# Nanobody designs against a phage KTSC domain protein

The target was a KTSC domain-containing protein from unclassified Caudoviricetes.

Target sequence: MALPGEMLKVTFPAKIYIASTMYEFSVELDYTFWEDGSYTTFQVRMLVPGWPESVFPLQFKESLLKDQNFKSQMTKHIQKVRHYELNGG

Starting nanobody, numbered sequentially along the chain: EVQLVESGGGLVQPGGSLRLSCAASDYTLSGLRVGWYRQAPGKGREFVAAIRSSDRIYYADSVKGRFTISRDNSKNTVYLQMNSLRAEDTAVYYCAAFEPGSYFEAYWGQGTQVTVSS

Predicted complex (target, then binder):
Amino acid sequence: MALPGEMLKVTFPAKIYIASTMYEFSVELDYTFWEDGSYTTFQVRMLVPGWPESVFPLQFKESLLKDQNFKSQMTKHIQKVRHYELNGG
Amino acid sequence: EVQLVESGGGLVQPGGSLRLSCAASDYTLSGLRVGWYRQAPGKGREFVAAIRSSDRIYYADSVKGRFTISRDNSKNTVYLQMNSLRAEDTAVYYCAAFEPGSYFEAYWGQGTQVTVSS
Repeated sequence: MALPGEMLKVTFPAKIYIASTMYEFSVELDYTFWEDGSYTTFQVRMLVPGWPESVFPLQFKESLLKDQNFKSQMTKHIQKVRHYELNGG
Repeated sequence: EVQLVESGGGLVQPGGSLRLSCAASDYTLSGLRVGWYRQAPGKGREFVAAIRSSDRIYYADSVKGRFTISRDNSKNTVYLQMNSLRAEDTAVYYCAAFEPGSYFEAYWGQGTQVTVSS
């Protein structure tokens, strides 16, 4: 089982608005999970086929991580991974 | 924008000691979670130690008993005291600071080189 502070990865499909249009992109998140049930993100990467990750500026990624809808999606997928770890799989 | 600066790295003989510092200039570190990570050439960045609070401190098995993480809020600094250094500890050491769920991403420093060599 991972220690609090250890770097973990999760990849998930996220629904993201760009210019009022909703897109579904694969997102890879580096994070750690703390013993109190909270988490901290280290980095987010956009995984869009045919597009290098460099097309997504840091400001866009920062705004995404503050967005409540995206935060909800992150939390859902992190908790799903944590649930599988605690239950053997 | 938060900027973290690591310092205290250097060249040291096996069995020696170093104290690394992680300081922030435009942000208060007290109450934040801070971690130390290291990266040897050709390897991924690995966890070393983390401090959430004075009684919530975590160490990688490879450094437990030899390294001590601590926080001095009066100096806005987190330390990593490294004792009984080994060649395997040679790496660039990075600190990261973050709040749970409230920050976009961890803020990383530029790193400080630690070389353990006879």

All structures and effects on binding described here were computed, not measured.

## Design 1: Phe104Lys

The nanobody bearing Phe104Lys was predicted to bind better than the starting design. In CDR3, Phe104 had made a backbone hydrogen bond to target Thr41, whereas the lysine only grazed target Thr41 and Leu65, and framework Trp108 lost contact with target Met7. These losses did not explain the gain, though lysine may suit a largely exposed position better than phenylalanine. This design became the parent.

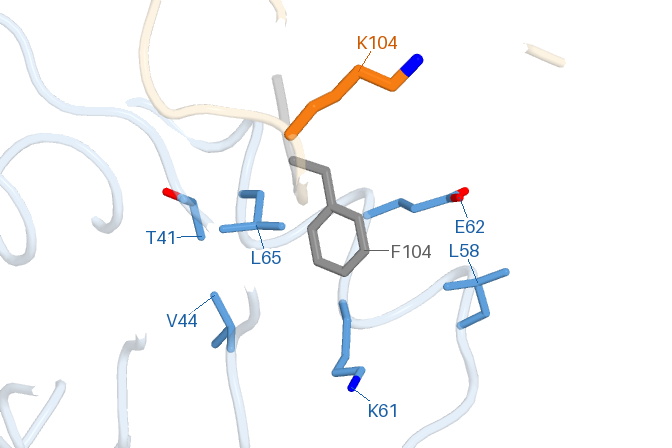
Phe104Lys near target Thr41, Glu62 and Leu65, with the old side chain gray, the new one orange and target residues blue. In every panel, a dashed line is a polar contact in that particular model; the description keeps to bonds found in a majority of the models.

## Design 2: Glu105Gly

Glu105Gly appeared to compromise predicted binding severely. The parent's CDR3 glutamate lay against target Gln43 and hydrogen-bonded to the backbone of Val44 in the same strand. With glycine, no reliable pose emerged, perhaps because the loop had lost an anchor and gained flexibility. Glu105 stayed.

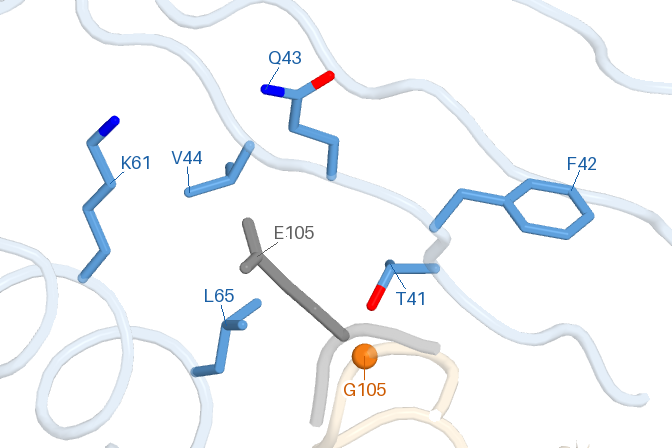
Glu105Gly beside target Gln43, Val44 and Lys61.

## Design 3: Tyr59Phe and Pro100Leu

For the Tyr59Phe and Pro100Leu variant, modelled binding deteriorated. Either aromatic ring at CDR2 position 59 merely brushed target Leu3, and neither residue at CDR3 position 100 made a lasting contact. Nearby, however, nanobody Ala50 lost its packing on target Trp34, and Arg52 lost its salt bridge to target Asp36, suggesting an indirect disturbance of CDR2. The parent was retained.

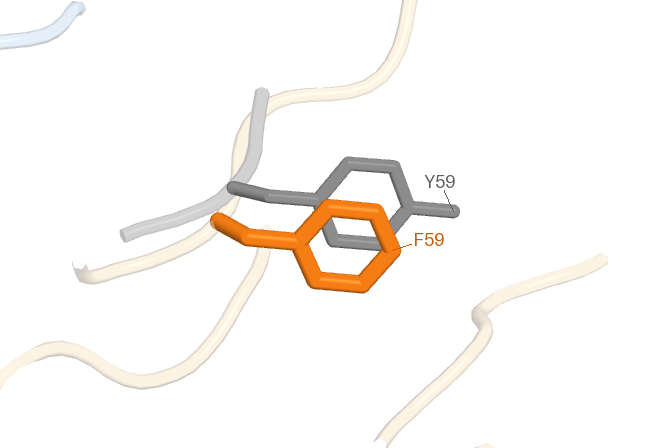
Tyr59Phe, with no target residue close enough to be drawn.

## Design 4: Pro100Leu and Ser102Pro

The nanobody carrying Pro100Leu and Ser102Pro was expected to bind less well than the parent, and it could not be placed with confidence. Pro100 had no stable contact, but Ser102 had rested against target Tyr39 and hydrogen-bonded to it. Moving a proline along CDR3 could have reshaped the loop, although the two effects were inseparable. Neither substitution was kept.

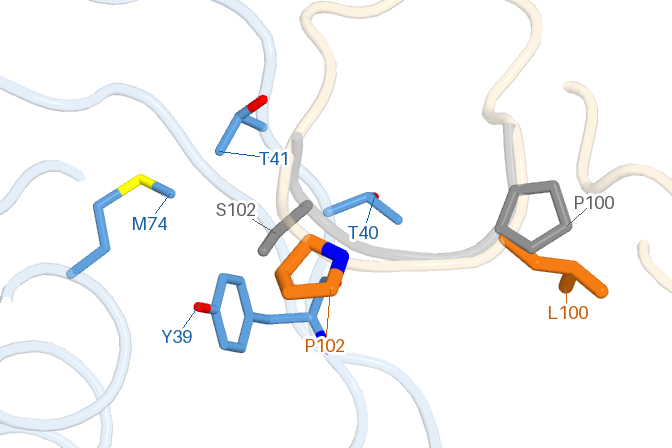
Ser102Pro and Pro100Leu near target Tyr39, Thr41 and Met74.

## Design 5: Tyr59Phe

On its own, Tyr59Phe appeared to weaken predicted binding sharply, leaving no dependable pose. Tyr59 had only skimmed target Leu3, so the contacts explained neither why removing a hydroxyl cost so much nor why design 3 had suffered less. The hydroxyl may have supported the nanobody's own structure, and the tyrosine remained.

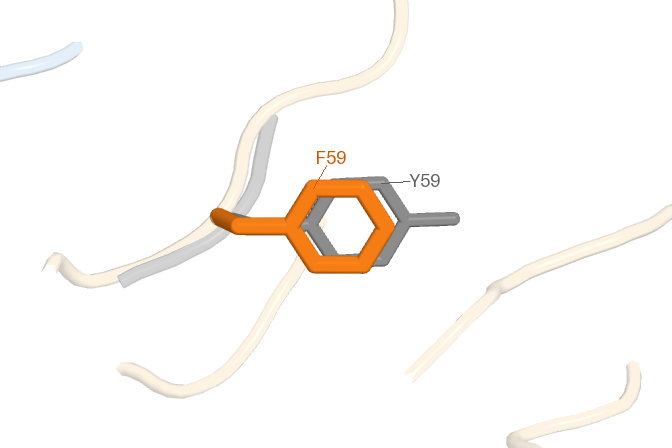
Tyr59Phe alone, with no target residue within drawing range.

## Design 6: Tyr58Leu and Gly101Ala

With Tyr58Leu and Gly101Ala, computed binding fell steeply and the pose became uncertain. Tyr58 in CDR2 had linked two target loops, packing against Pro4 and hydrogen-bonding to Glu35. Leucine could offer a hydrophobic surface but no such bond. Gly101 had only lightly touched target Tyr39 and Thr40, though alanine might also have restricted CDR3. The pair was discarded.

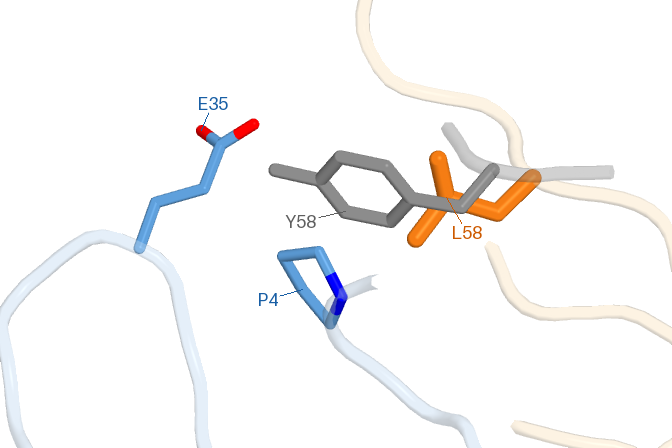
Tyr58Leu beside target Pro4 and Glu35.

## Design 7: Tyr58Phe and Tyr59Val

The nanobody bearing Tyr58Phe and Tyr59Val was predicted to bind far worse than the parent, with no convincing pose. Phenylalanine preserved the ring that had met target Pro4 but lacked the hydroxyl for target Glu35. Since position 59 had already proved sensitive, the loss could not be assigned to that hydrogen bond alone. Both tyrosines stayed.

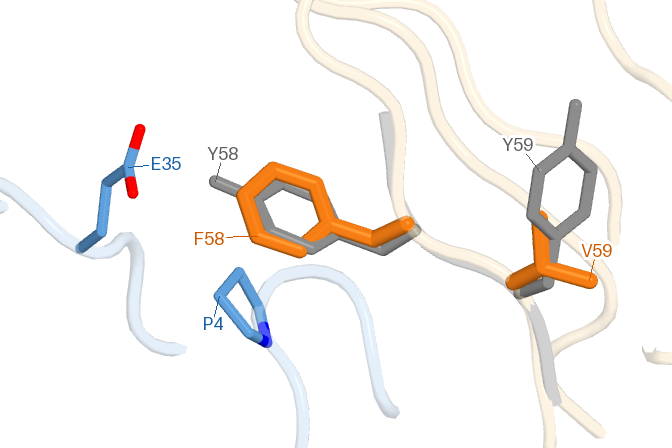
Tyr58Phe and Tyr59Val with target Pro4 and Glu35.

## Design 8: Lys104Arg and Glu105Tyr

Together, Lys104Arg and Glu105Tyr appeared to impair modelled binding. Arg104 made a main-chain hydrogen bond to target Thr41, which lysine had only grazed, and Tyr105 spread across target Phe42, Gln43, Leu58 and Leu65. Nanobody Tyr103 also gained a backbone bond to target Tyr39 and packing on Met74. However, the bond from Glu105 to target Val44 disappeared, and the added contacts may not have compensated for it. The parent was unchanged.

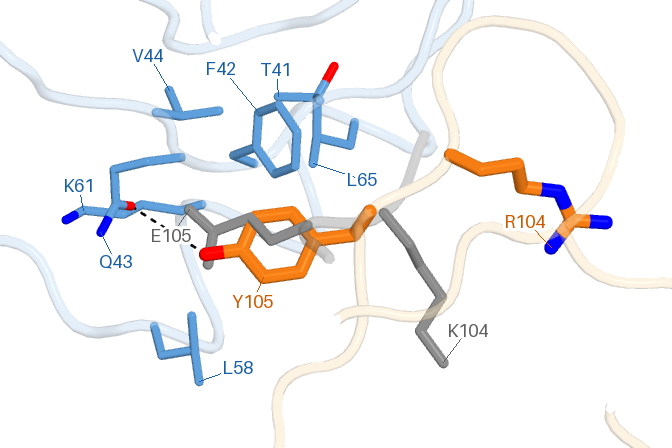
Glu105Tyr and Lys104Arg among target Thr41, Phe42, Gln43, Val44, Leu58 and Leu65.

## Design 9: Arg56Gly and Ser102Thr

For the Arg56Gly and Ser102Thr variant, predicted binding deteriorated badly, and no pose could be trusted. Glycine removed the CDR2 salt bridge to target Glu35. Threonine kept a hydroxyl where Ser102 had bonded to target Tyr39, but added a branch. The lost charge pair was a plausible cause, though it was not isolated, and neither change went forward.

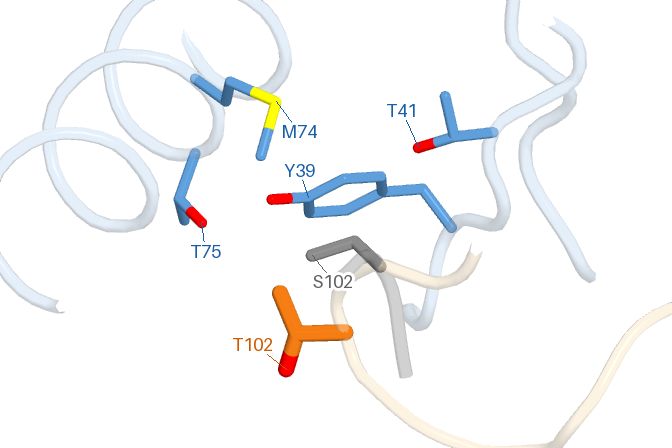
Ser102Thr, laid onto the earlier design's pose, near target Tyr39, Thr41, Met74 and Thr75.

## Design 10: Tyr58Arg and Ser102Thr

The nanobody with Tyr58Arg and Ser102Thr was expected to bind much more weakly than the parent, and its placement was unresolved. Arginine could in principle pair with target Glu35, but nanobody Arg52 and Arg56 already served that residue, and the ring against target Pro4 was gone. Ser102Thr, shared with design 9, might also have contributed. Both were dropped.

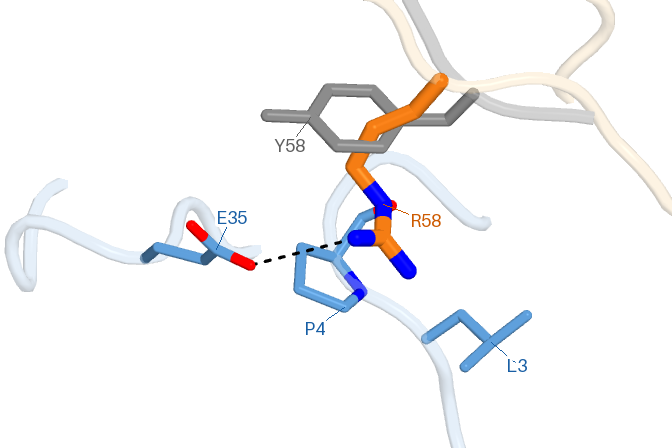
Tyr58Arg near target Leu3, Pro4 and Glu35.

## Design 11: Ser53Asn and Pro100Leu

Ser53Asn with Pro100Leu appeared to boost predicted binding. Neither CDR2 position 53 nor CDR3 position 100 held a steady target contact before or after. Nanobody Arg56 gained packing against target Glu35, while Arg52 lost packing against target Asp36, so a subtle loop adjustment may have been responsible. Pro100Leu had featured in two poorer designs with other partners, and its own effect remained unknown. This design became the parent.

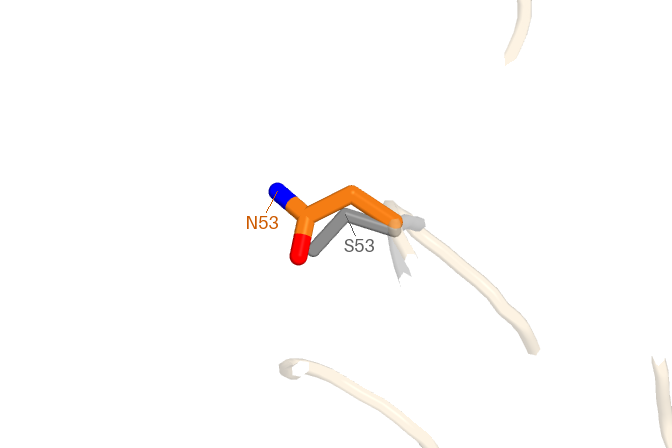
Ser53Asn, with no target residue near enough to be shown.

## Design 12: Arg33Ser and Ile51Asn

For the Arg33Ser and Ile51Asn variant, computed binding declined. Arg33 in CDR1 had lain against target Trp34, formed a salt bridge with Asp36 and hydrogen-bonded to Ser38. Serine, short and uncharged, did none of this, and Asn51 lost isoleucine's glancing contact with Trp34. Nanobody Ala50 also left that tryptophan, although Tyr58 reached it. Losing the arginine seemed the likelier cause, and the parent was kept.

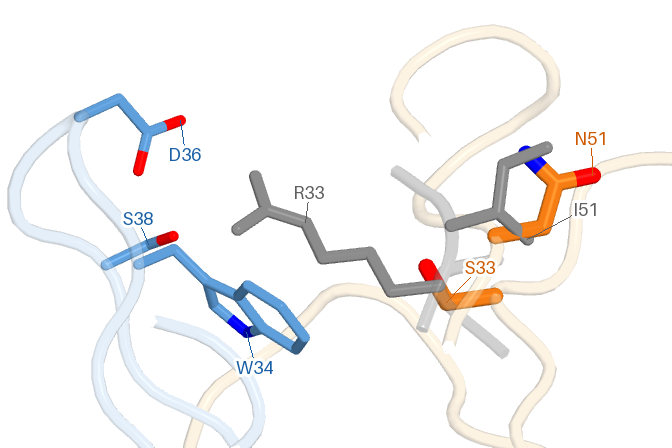
Arg33Ser and Ile51Asn beside target Trp34, Asp36 and Ser38.

## Design 13: Phe98Tyr

The nanobody bearing Phe98Tyr was predicted to bind far less well than the parent. Phe98 in CDR3 sat on the target's sheet, against Trp34, Thr40, Thr41 and Phe42. Tyrosine kept these contacts except Thr41, which instead hydrogen-bonded to the nanobody backbone at Tyr103 and Lys104. Nanobody Tyr37 and Arg52 lost packing on target Gly5 and Glu35, respectively. Burying a hydroxyl in this largely hydrophobic patch was probably costly, and Phe98 stayed.

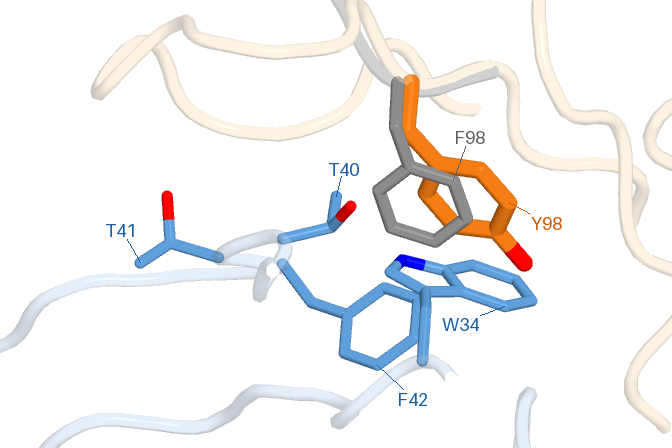
Phe98Tyr against target Trp34, Thr40, Thr41 and Phe42.

## Design 14: Tyr58Pro and Glu105Asp

Tyr58Pro with Glu105Asp appeared to damage modelled binding heavily, giving no credible pose. In this parent, Glu105 packed against target Phe42 and Gln43, bonded to the Val44 backbone and formed a salt bridge with Lys61 on a helix. Aspartate kept the charge but may have lacked the reach. Proline removed Tyr58's contacts with target Pro4 and Glu35 and could have distorted CDR2. Neither was adopted.

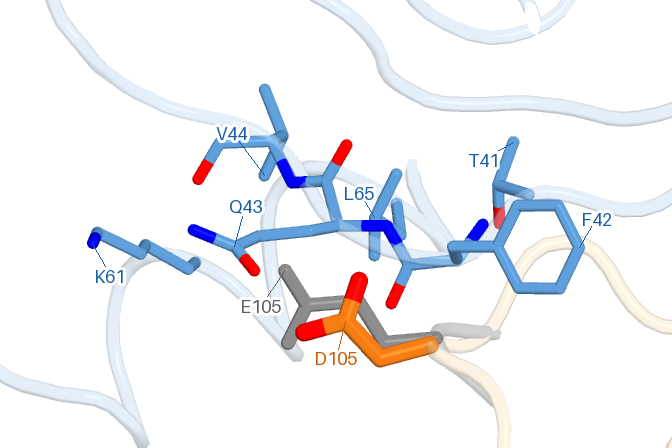
Glu105Asp near target Phe42, Gln43, Val44 and Lys61.

## Design 15: Tyr58Trp and Phe98Val

With Tyr58Trp and Phe98Val, expected binding dropped sharply, and the model found no secure pose. Tryptophan put a bulkier ring with different hydrogen-bonding geometry between target Pro4 and Glu35, while valine was probably too small to cover target Trp34 and Phe42 as phenylalanine had. Either could have caused the loss, and the parent stood.

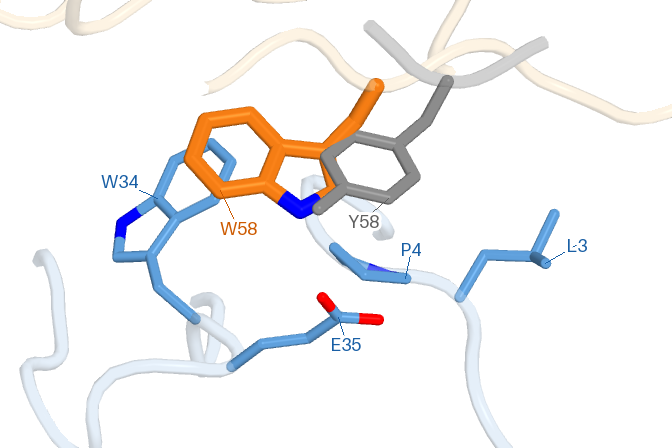
Tyr58Trp among target Leu3, Pro4, Trp34 and Glu35.

## Design 16: Tyr58Asp

The nanobody carrying Tyr58Asp was predicted to bind worse than the parent. Aspartate made only marginal contact with target Leu3 and Pro4, lost the bond to Glu35 and brought a like charge toward it. Nanobody Arg52 and Arg56 stopped packing against Glu35, and Arg33 lost its bond to target Ser38. This single substitution suggested that Tyr58 helped organize the surrounding contacts, and the tyrosine was retained.

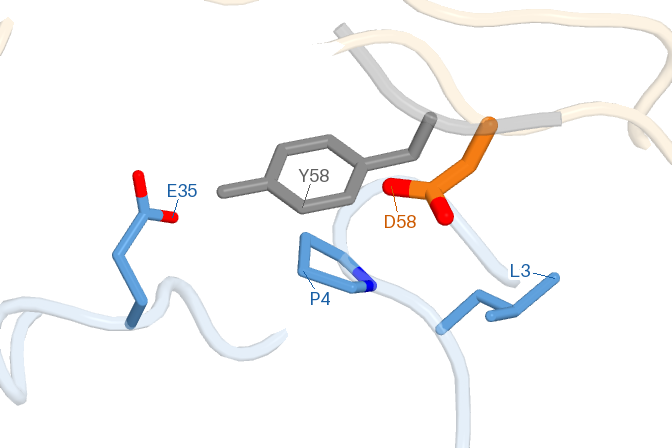
Tyr58Asp beside target Leu3, Pro4 and Glu35.

## Design 17: Gly101Thr and Ser102Pro

Gly101Thr with Ser102Pro appeared to improve predicted binding. Neither position had a persistent contact in this parent, and Thr101 gained none. Pro102, however, packed against target Tyr39 and made a backbone hydrogen bond to Thr41. Nanobody Phe98 also reached target Thr32, while Glu105 lost its packing on Phe42. The pair may have stiffened CDR3 in a suitable shape. Pro102 and Leu100 had fared poorly without Asn53 and Thr101 in design 4, so context seemed to matter. Both substitutions were kept.

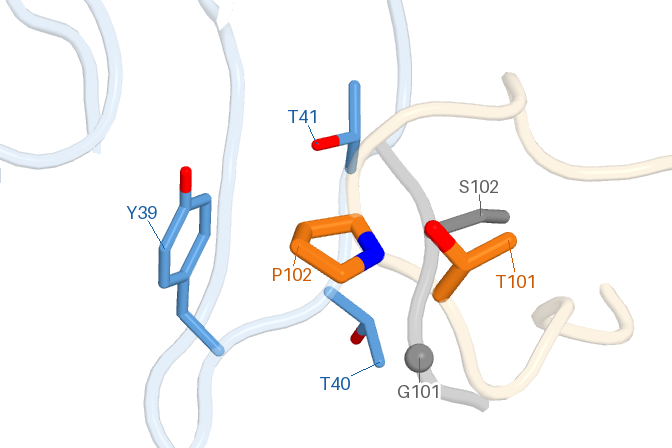
Ser102Pro and Gly101Thr beside target Tyr39, Thr40 and Thr41.

## What the target wanted from a binder

Design 17 was the best overall, combining Ser53Asn, Pro100Leu, Gly101Thr, Ser102Pro and Phe104Lys. Its predicted binding was far better than that of the starting nanobody, although the modelled interface was only moderately confident.

Final sequence: EVQLVESGGGLVQPGGSLRLSCAASDYTLSGLRVGWYRQAPGKGREFVAAIRNSDRIYYADSVKGRFTISRDNSKNTVYLQMNSLRAEDTAVYYCAAFELTPYKEAYWGQGTQVTVSS

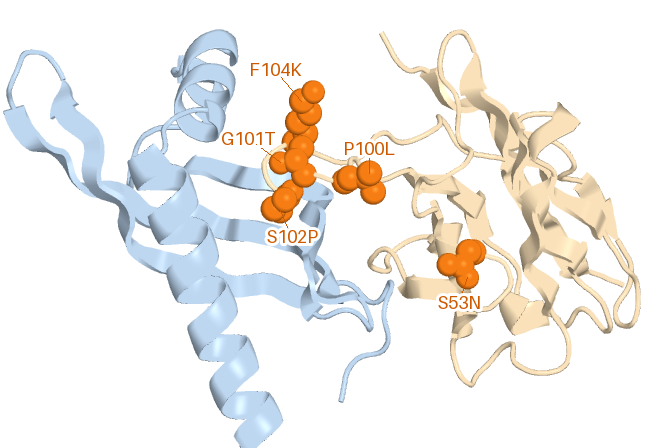
The final complex, with the target pale blue, the nanobody pale orange and side chains that differ from the start as orange spheres.

The predictions favored phenylalanine at nanobody position 98, covering the target's sheet around Trp34 and Phe42. At the acidic loop bearing target Glu35 and Asp36, they favored arginines at 33, 52 and 56, with Tyr58 bridging Glu35 and Pro4. Framework Tyr37 and Phe47, never varied, supplied aromatic packing against the target's N-terminal loop, and Trp108 met target Phe42.

In CDR3, the favored arrangement used the backbones of Pro102 and Ala106 to bond with the strand around target Thr41. Nanobody Tyr103 lay against the helix carrying target Lys71, Met74 and Thr75, and the long, acidic Glu105 reached target Val44 and Lys61. Lysine was preferred to phenylalanine at position 104.

The predictions argued against adding a hydroxyl at 98, removing one at 59, replacing Tyr58 or Glu105, and, less conclusively, stripping away the arginines. Their gains came from loop positions with little direct side-chain contact, while the main anchors stayed in place.